Interviewer: The target is a bacterial DUF2384 domain-containing protein. Where is the site?

Designer: It spans a helical surface, a neighbouring loop and the C-terminal tail. All structures and binding outcomes here are computed predictions, not measurements.

Interviewer: The target sequence is: MANIDVPASAFTDTAEFIDTARKGVAGKVVKQAVDVFGQRELFVRLVGVSSANLHRVYQRKALGPTQSEALLDVLRVFSRASTALGGLDVAREWLDTPLPALGGERPLELCDTFGGRRLVRDAIARIEYGEFP

The starting nanobody is: QVQLVESGGGLVQAGGSLRLSCAASGYTSHILGMGWYRQAPGKERELVAGIRFARGRKYYADSVKGRFTISRDNAKNTVYLQMNSLKPEDTAVYYCAALTWDGGKFDYWGQGTQVTVSS

Numbering runs sequentially along each chain, and all substitutions are in the binder. Does Gly50→Trp strengthen its hold?

Designer: No, predicted binding gets weaker. Gly50 in CDR2 only grazes target Phe132, and the variant cannot be placed reliably. There is probably too little room for tryptophan.

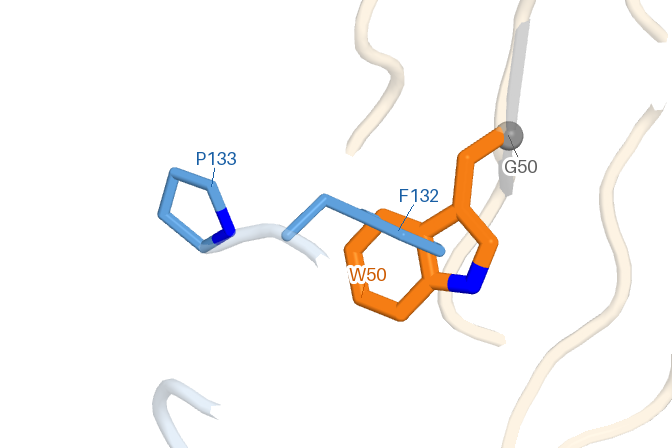
Gly50→Trp laid onto the earlier pose, with the old residue gray, the new one orange, and target Phe132 and Pro133 blue. Only one of the repeated predictions is pictured each time, with dashes for its possible hydrogen bonds; some don't hold up in repeat predictions, and the text doesn't count them.

Interviewer: Does Leu32→Lys weaken or strengthen binding?

Designer: It weakens predicted binding. Leu32 in CDR1 rests against target Leu85 and Ile127, whereas lysine yields no dependable pose. That greasy patch probably tolerates charge poorly.

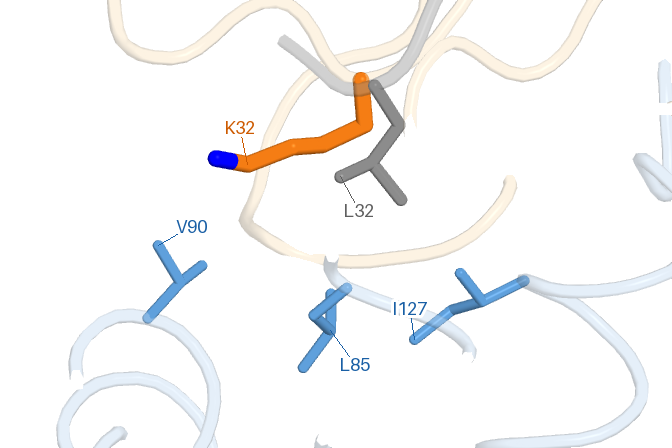
Leu32→Lys beside target Leu85, Val90 and Ile127.

Interviewer: Would Arg52→His make binding worse or better?

Designer: Worse, as modelled. Arg52 in CDR2 hydrogen-bonds to the backbone of target Ile127 and Phe132 and lies against the latter. With histidine the pose is uncertain, perhaps because it lacks arginine's reach.

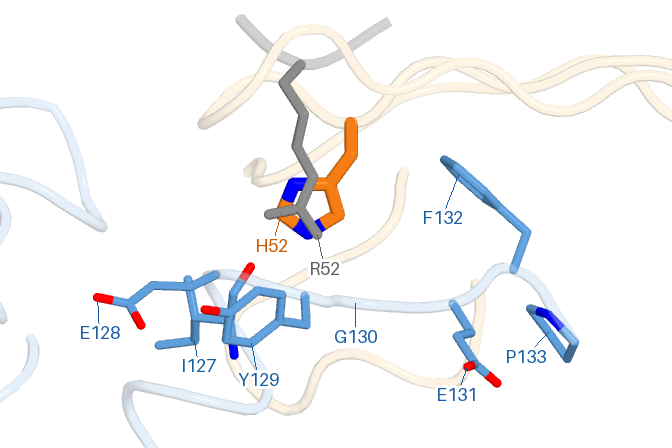
Arg52→His with target Ile127 through Pro133.

Interviewer: Trp101→Tyr: keep or toss?

Designer: Toss; predicted binding worsens. Trp101 in CDR3 contacts target Leu85, Val90, Glu93, Trp94 and Thr97, and its backbone hydrogen-bonds to Trp94. Tyrosine gives no convincing placement; its hydroxyl may suit this largely nonpolar pocket poorly.

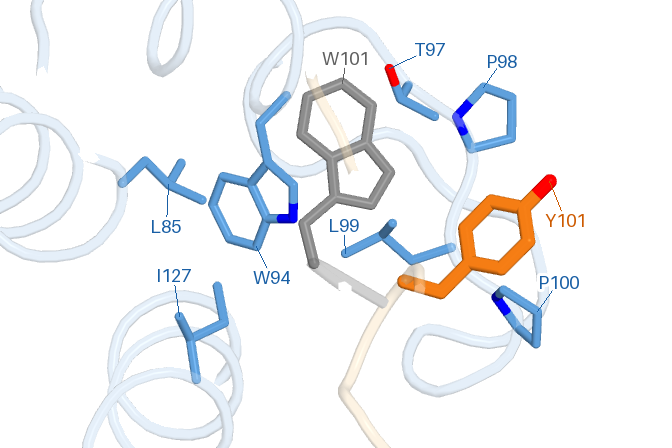
Trp101→Tyr near target Leu85, Trp94 and Thr97.

Interviewer: Tell me plainly whether Gly104→Leu helps or harms.

Designer: It helps predicted binding, so this variant becomes the parent sequence. Gly104 in CDR3 makes a backbone hydrogen bond with target Glu131; leucine merely brushes target Pro133, and the pose shifts. Binder Tyr27 now meets target Glu93. Binder Tyr37 moves its hydrogen bond from target Glu131 to the Pro133 backbone, and binder Arg52 trades its backbone partners for target Arg126. The gain may come from this reseating.

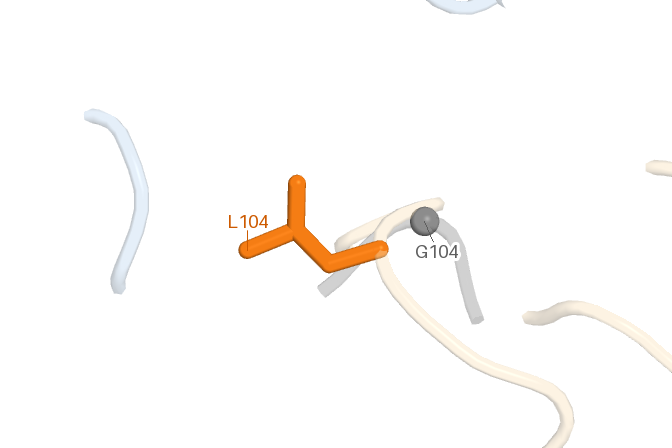
Gly104→Leu, with the old binder laid onto the new pose.

Interviewer: Can I order Trp101→Phe without worrying about losing binding?

Designer: Binding is predicted to improve, and the substitution is carried forward. In the shifted pose, tryptophan touches target Glu93, Trp94 and Thr97. Phenylalanine keeps those, reaches target Val90 and restores the backbone hydrogen bond to Trp94. A smaller ring without a hydroxyl seems to fit better.

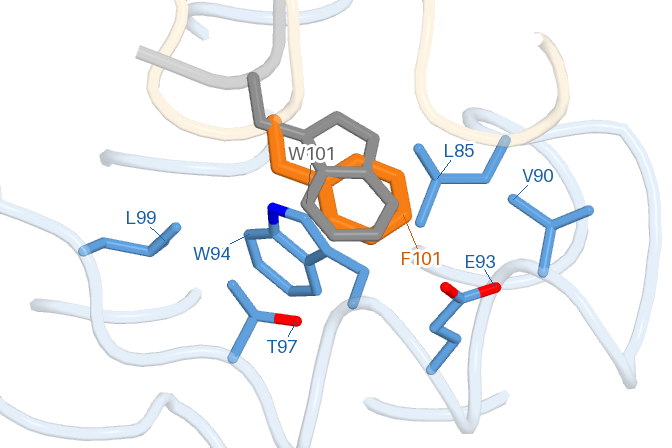
Trp101→Phe among target Val90, Glu93, Trp94 and Thr97.

Interviewer: Does His30→Arg strengthen the hold?

Designer: No, predicted binding stays roughly where it is, so histidine remains. His30 in CDR1 has no consistent target contact, while arginine forms a salt bridge with target Glu93. The cost of desolvating both charges may cancel their attraction.

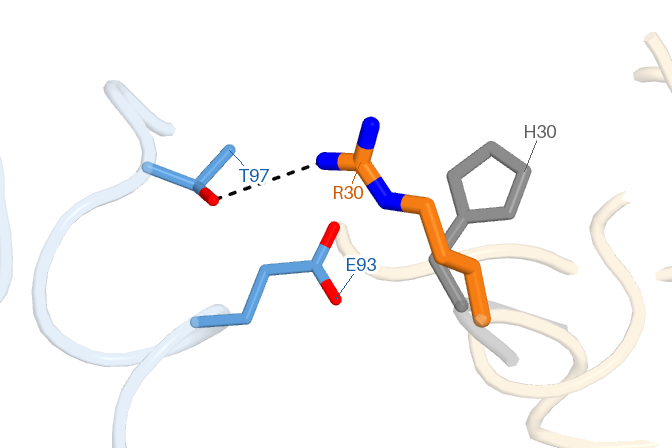
His30→Arg beside target Glu93 and Thr97.

Interviewer: Does Asp102→Glu weaken or strengthen binding?

Designer: It greatly weakens predicted binding. Asp102 in CDR3 sits against target Pro100 and hydrogen-bonds to the backbone of target Ala101. Glutamate only skims that loop, suggesting its extra carbon spoils the geometry. Binder Ala54 and Arg55 also lose a contact and a salt bridge, respectively, with target Glu128, and binder Phe101 loses target Val90.

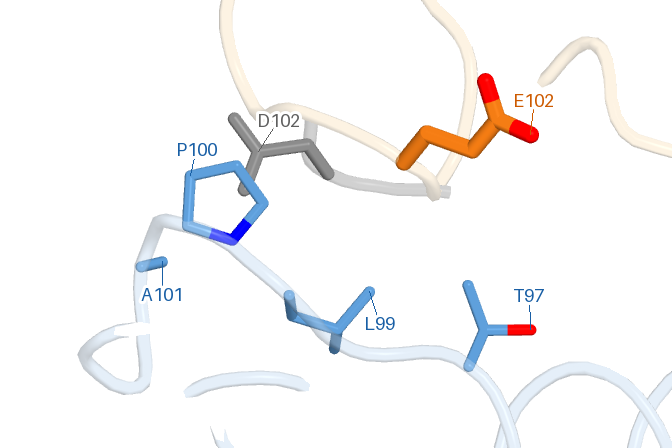
Asp102→Glu with target Leu99, Pro100 and Ala101.

Interviewer: Hypothetically, would Phe101→Val be worse or better?

Designer: Worse, by prediction. Valine retains the backbone bond to target Trp94 and touches target Pro100, but gives up the ring's packing against Val90, Glu93, Trp94 and Thr97. It appears too short for the pocket.

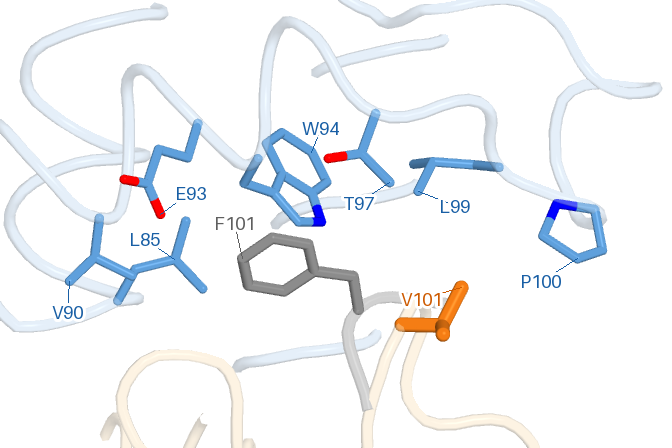
Phe101→Val among target Val90, Trp94, Thr97 and Pro100.

Interviewer: Gly50→Met: keep or toss?

Designer: Toss; computed binding is far worse. Where glycine hardly reaches the target, methionine presses on its Phe132 and Pro133. But binder Leu47 loses target Phe132, and the Ala54 contact and Arg55 salt bridge to target Glu128 disappear. As with tryptophan, bulk may crowd the target's tail.

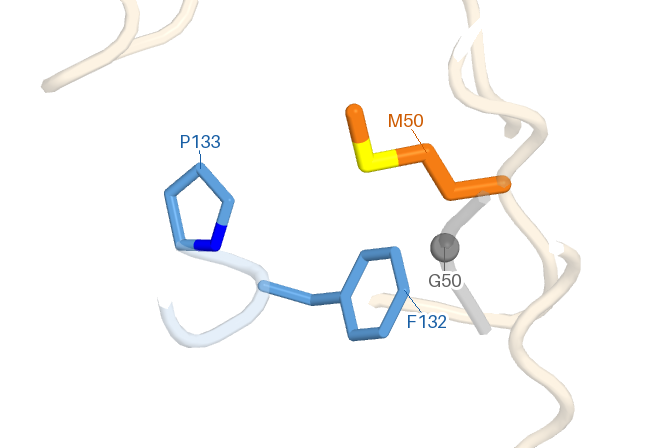
Gly50→Met beside target Phe132 and Pro133.

Interviewer: Plainly, does Arg55→Ser help or harm?

Designer: It harms predicted binding. Arg55 in CDR2 lies along target Glu128 and Tyr129, making a salt bridge to the first and a hydrogen bond to the second. Serine scarcely reaches Glu128, so length and charge probably matter.

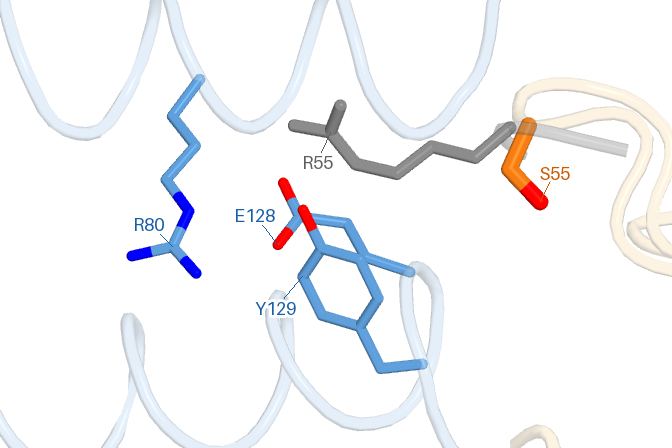
Arg55→Ser near target Arg80, Glu128 and Tyr129.

Interviewer: Can I order Arg57→Val without losing binding?

Designer: Binding is expected to improve, and valine joins the parent sequence. Both side chains at this CDR2 position rest on target Tyr129, so the contacts don't explain the gain.

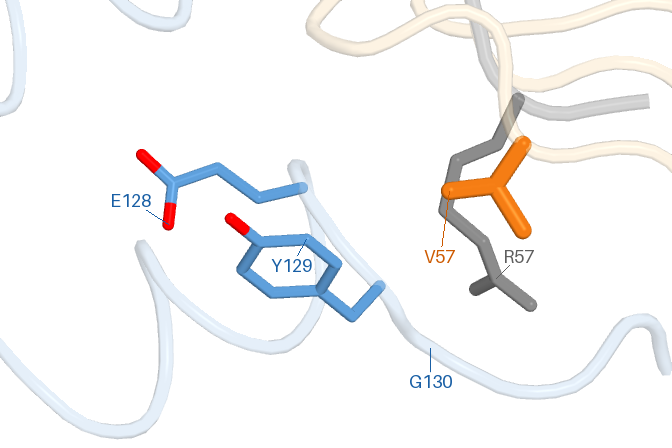
Arg57→Val with target Glu128, Tyr129 and Gly130.

Interviewer: On this parent sequence, does Arg55→Ser strengthen the hold?

Designer: No, predicted binding gets much weaker. Serine now touches target Glu128 and Tyr129 and hydrogen-bonds to the Glu128 backbone, while binder His30 engages target Glu93. Apparently none of that replaces arginine's salt bridge and its bond to Tyr129.

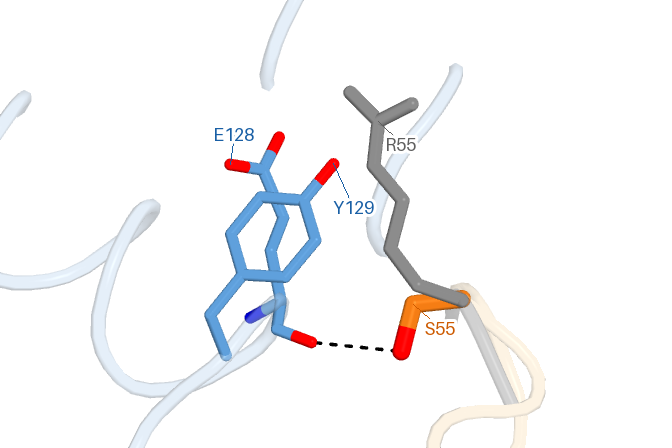
Arg55→Ser beside target Glu128 and Tyr129.

Interviewer: Does Leu32→Val weaken or strengthen binding?

Designer: It strengthens modelled binding and is kept. Both residues contact target Ile127, but with valine, binder Arg52 regains its bond to the Ile127 backbone and binder Phe101 reaches target Leu85. A shorter, still nonpolar side chain may let its neighbours settle closer.

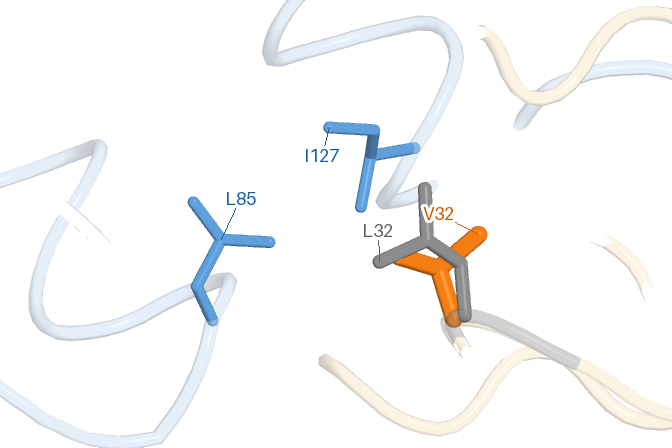
Leu32→Val with target Leu85 and Ile127.

Interviewer: Would the binder's Leu99→Phe be worse or better?

Designer: Worse, in the prediction. This CDR3 leucine touches both Phe132 and Pro133 of the target, while phenylalanine keeps only Phe132. A flat ring may match the tail less well than a branched chain.

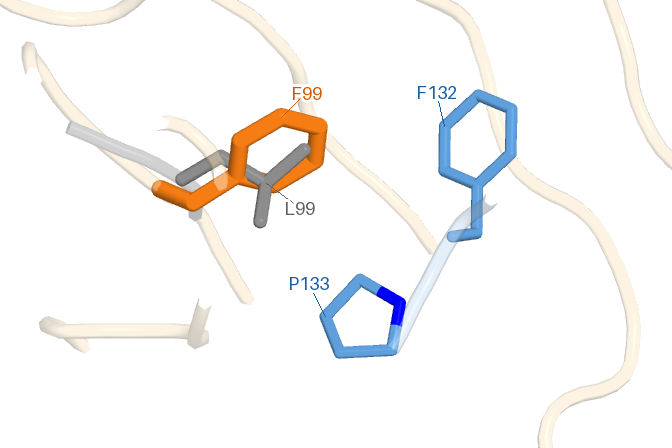
Binder Leu99→Phe beside target Phe132 and Pro133.

Interviewer: His30→Arg on the current parent sequence: keep or toss?

Designer: Either; predicted binding is about the same, so the parent sequence stands. Arginine again makes a salt bridge with target Glu93 where histidine has no lasting contact, without evident benefit.

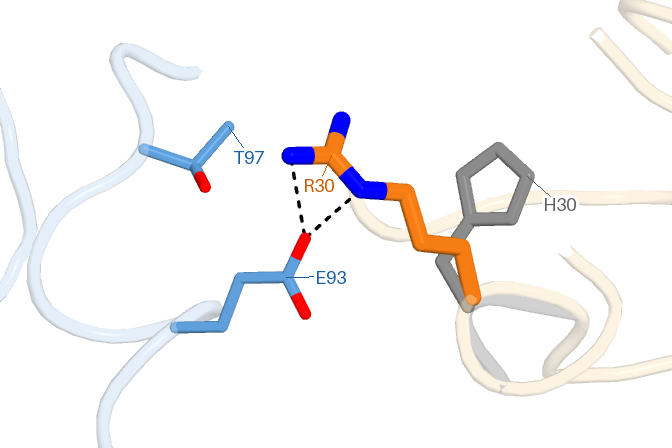
His30→Arg near target Glu93 and Thr97.

Interviewer: Which design is best overall?

Designer: The one with Leu32→Val + Arg57→Val + Trp101→Phe + Gly104→Leu. It is predicted to bind far better than the start, with a confidently modelled interface.

Its sequence is: QVQLVESGGGLVQAGGSLRLSCAASGYTSHIVGMGWYRQAPGKERELVAGIRFARGVKYYADSVKGRFTISRDNAKNTVYLQMNSLKPEDTAVYYCAALTFDGLKFDYWGQGTQVTVSS

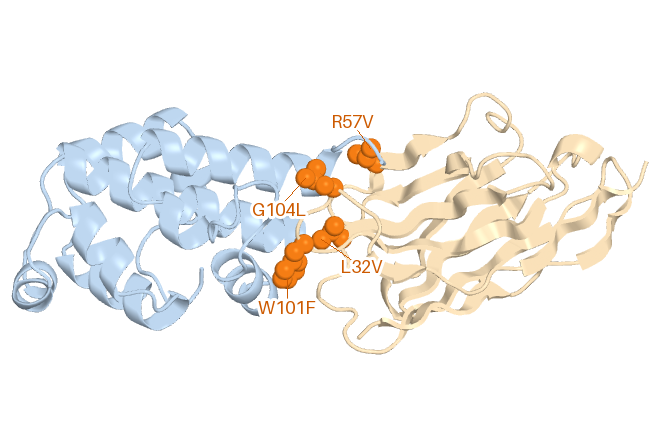
The whole final complex, with the target pale blue, the binder pale orange and the substituted side chains as orange spheres.

Interviewer: So what does this target want from a binder?

Designer: The predictions favor nonpolar side chains of the right size. Binder Phe101 fills the pocket around target Trp94, and compact Val32 meets target Ile127. Binder Leu47, Tyr59, Leu99 and Phe106 cradle the target's Phe132 and Pro133, with Gly50 apparently leaving room. Leucine is favored at 104, where it ends up against target Ala101 and Arg126, and valine at 57, against target Tyr129.

The favored polar contacts seem to depend on reach: binder Arg52 to the target backbone at Arg126, Ile127, Gly130 and Glu131; binder Arg55 to target Glu128 and Tyr129, despite the like charge of target Arg80 nearby; and the binder's short Asp102 to the backbone of target Ala101.

In the binder, the predictions argue against bulk at 50, lysine at 32, shortening Arg52 or Arg55, phenylalanine at 99, tyrosine or valine at 101, and lengthening Asp102. An extra salt bridge from position 30 brings no clear predicted gain.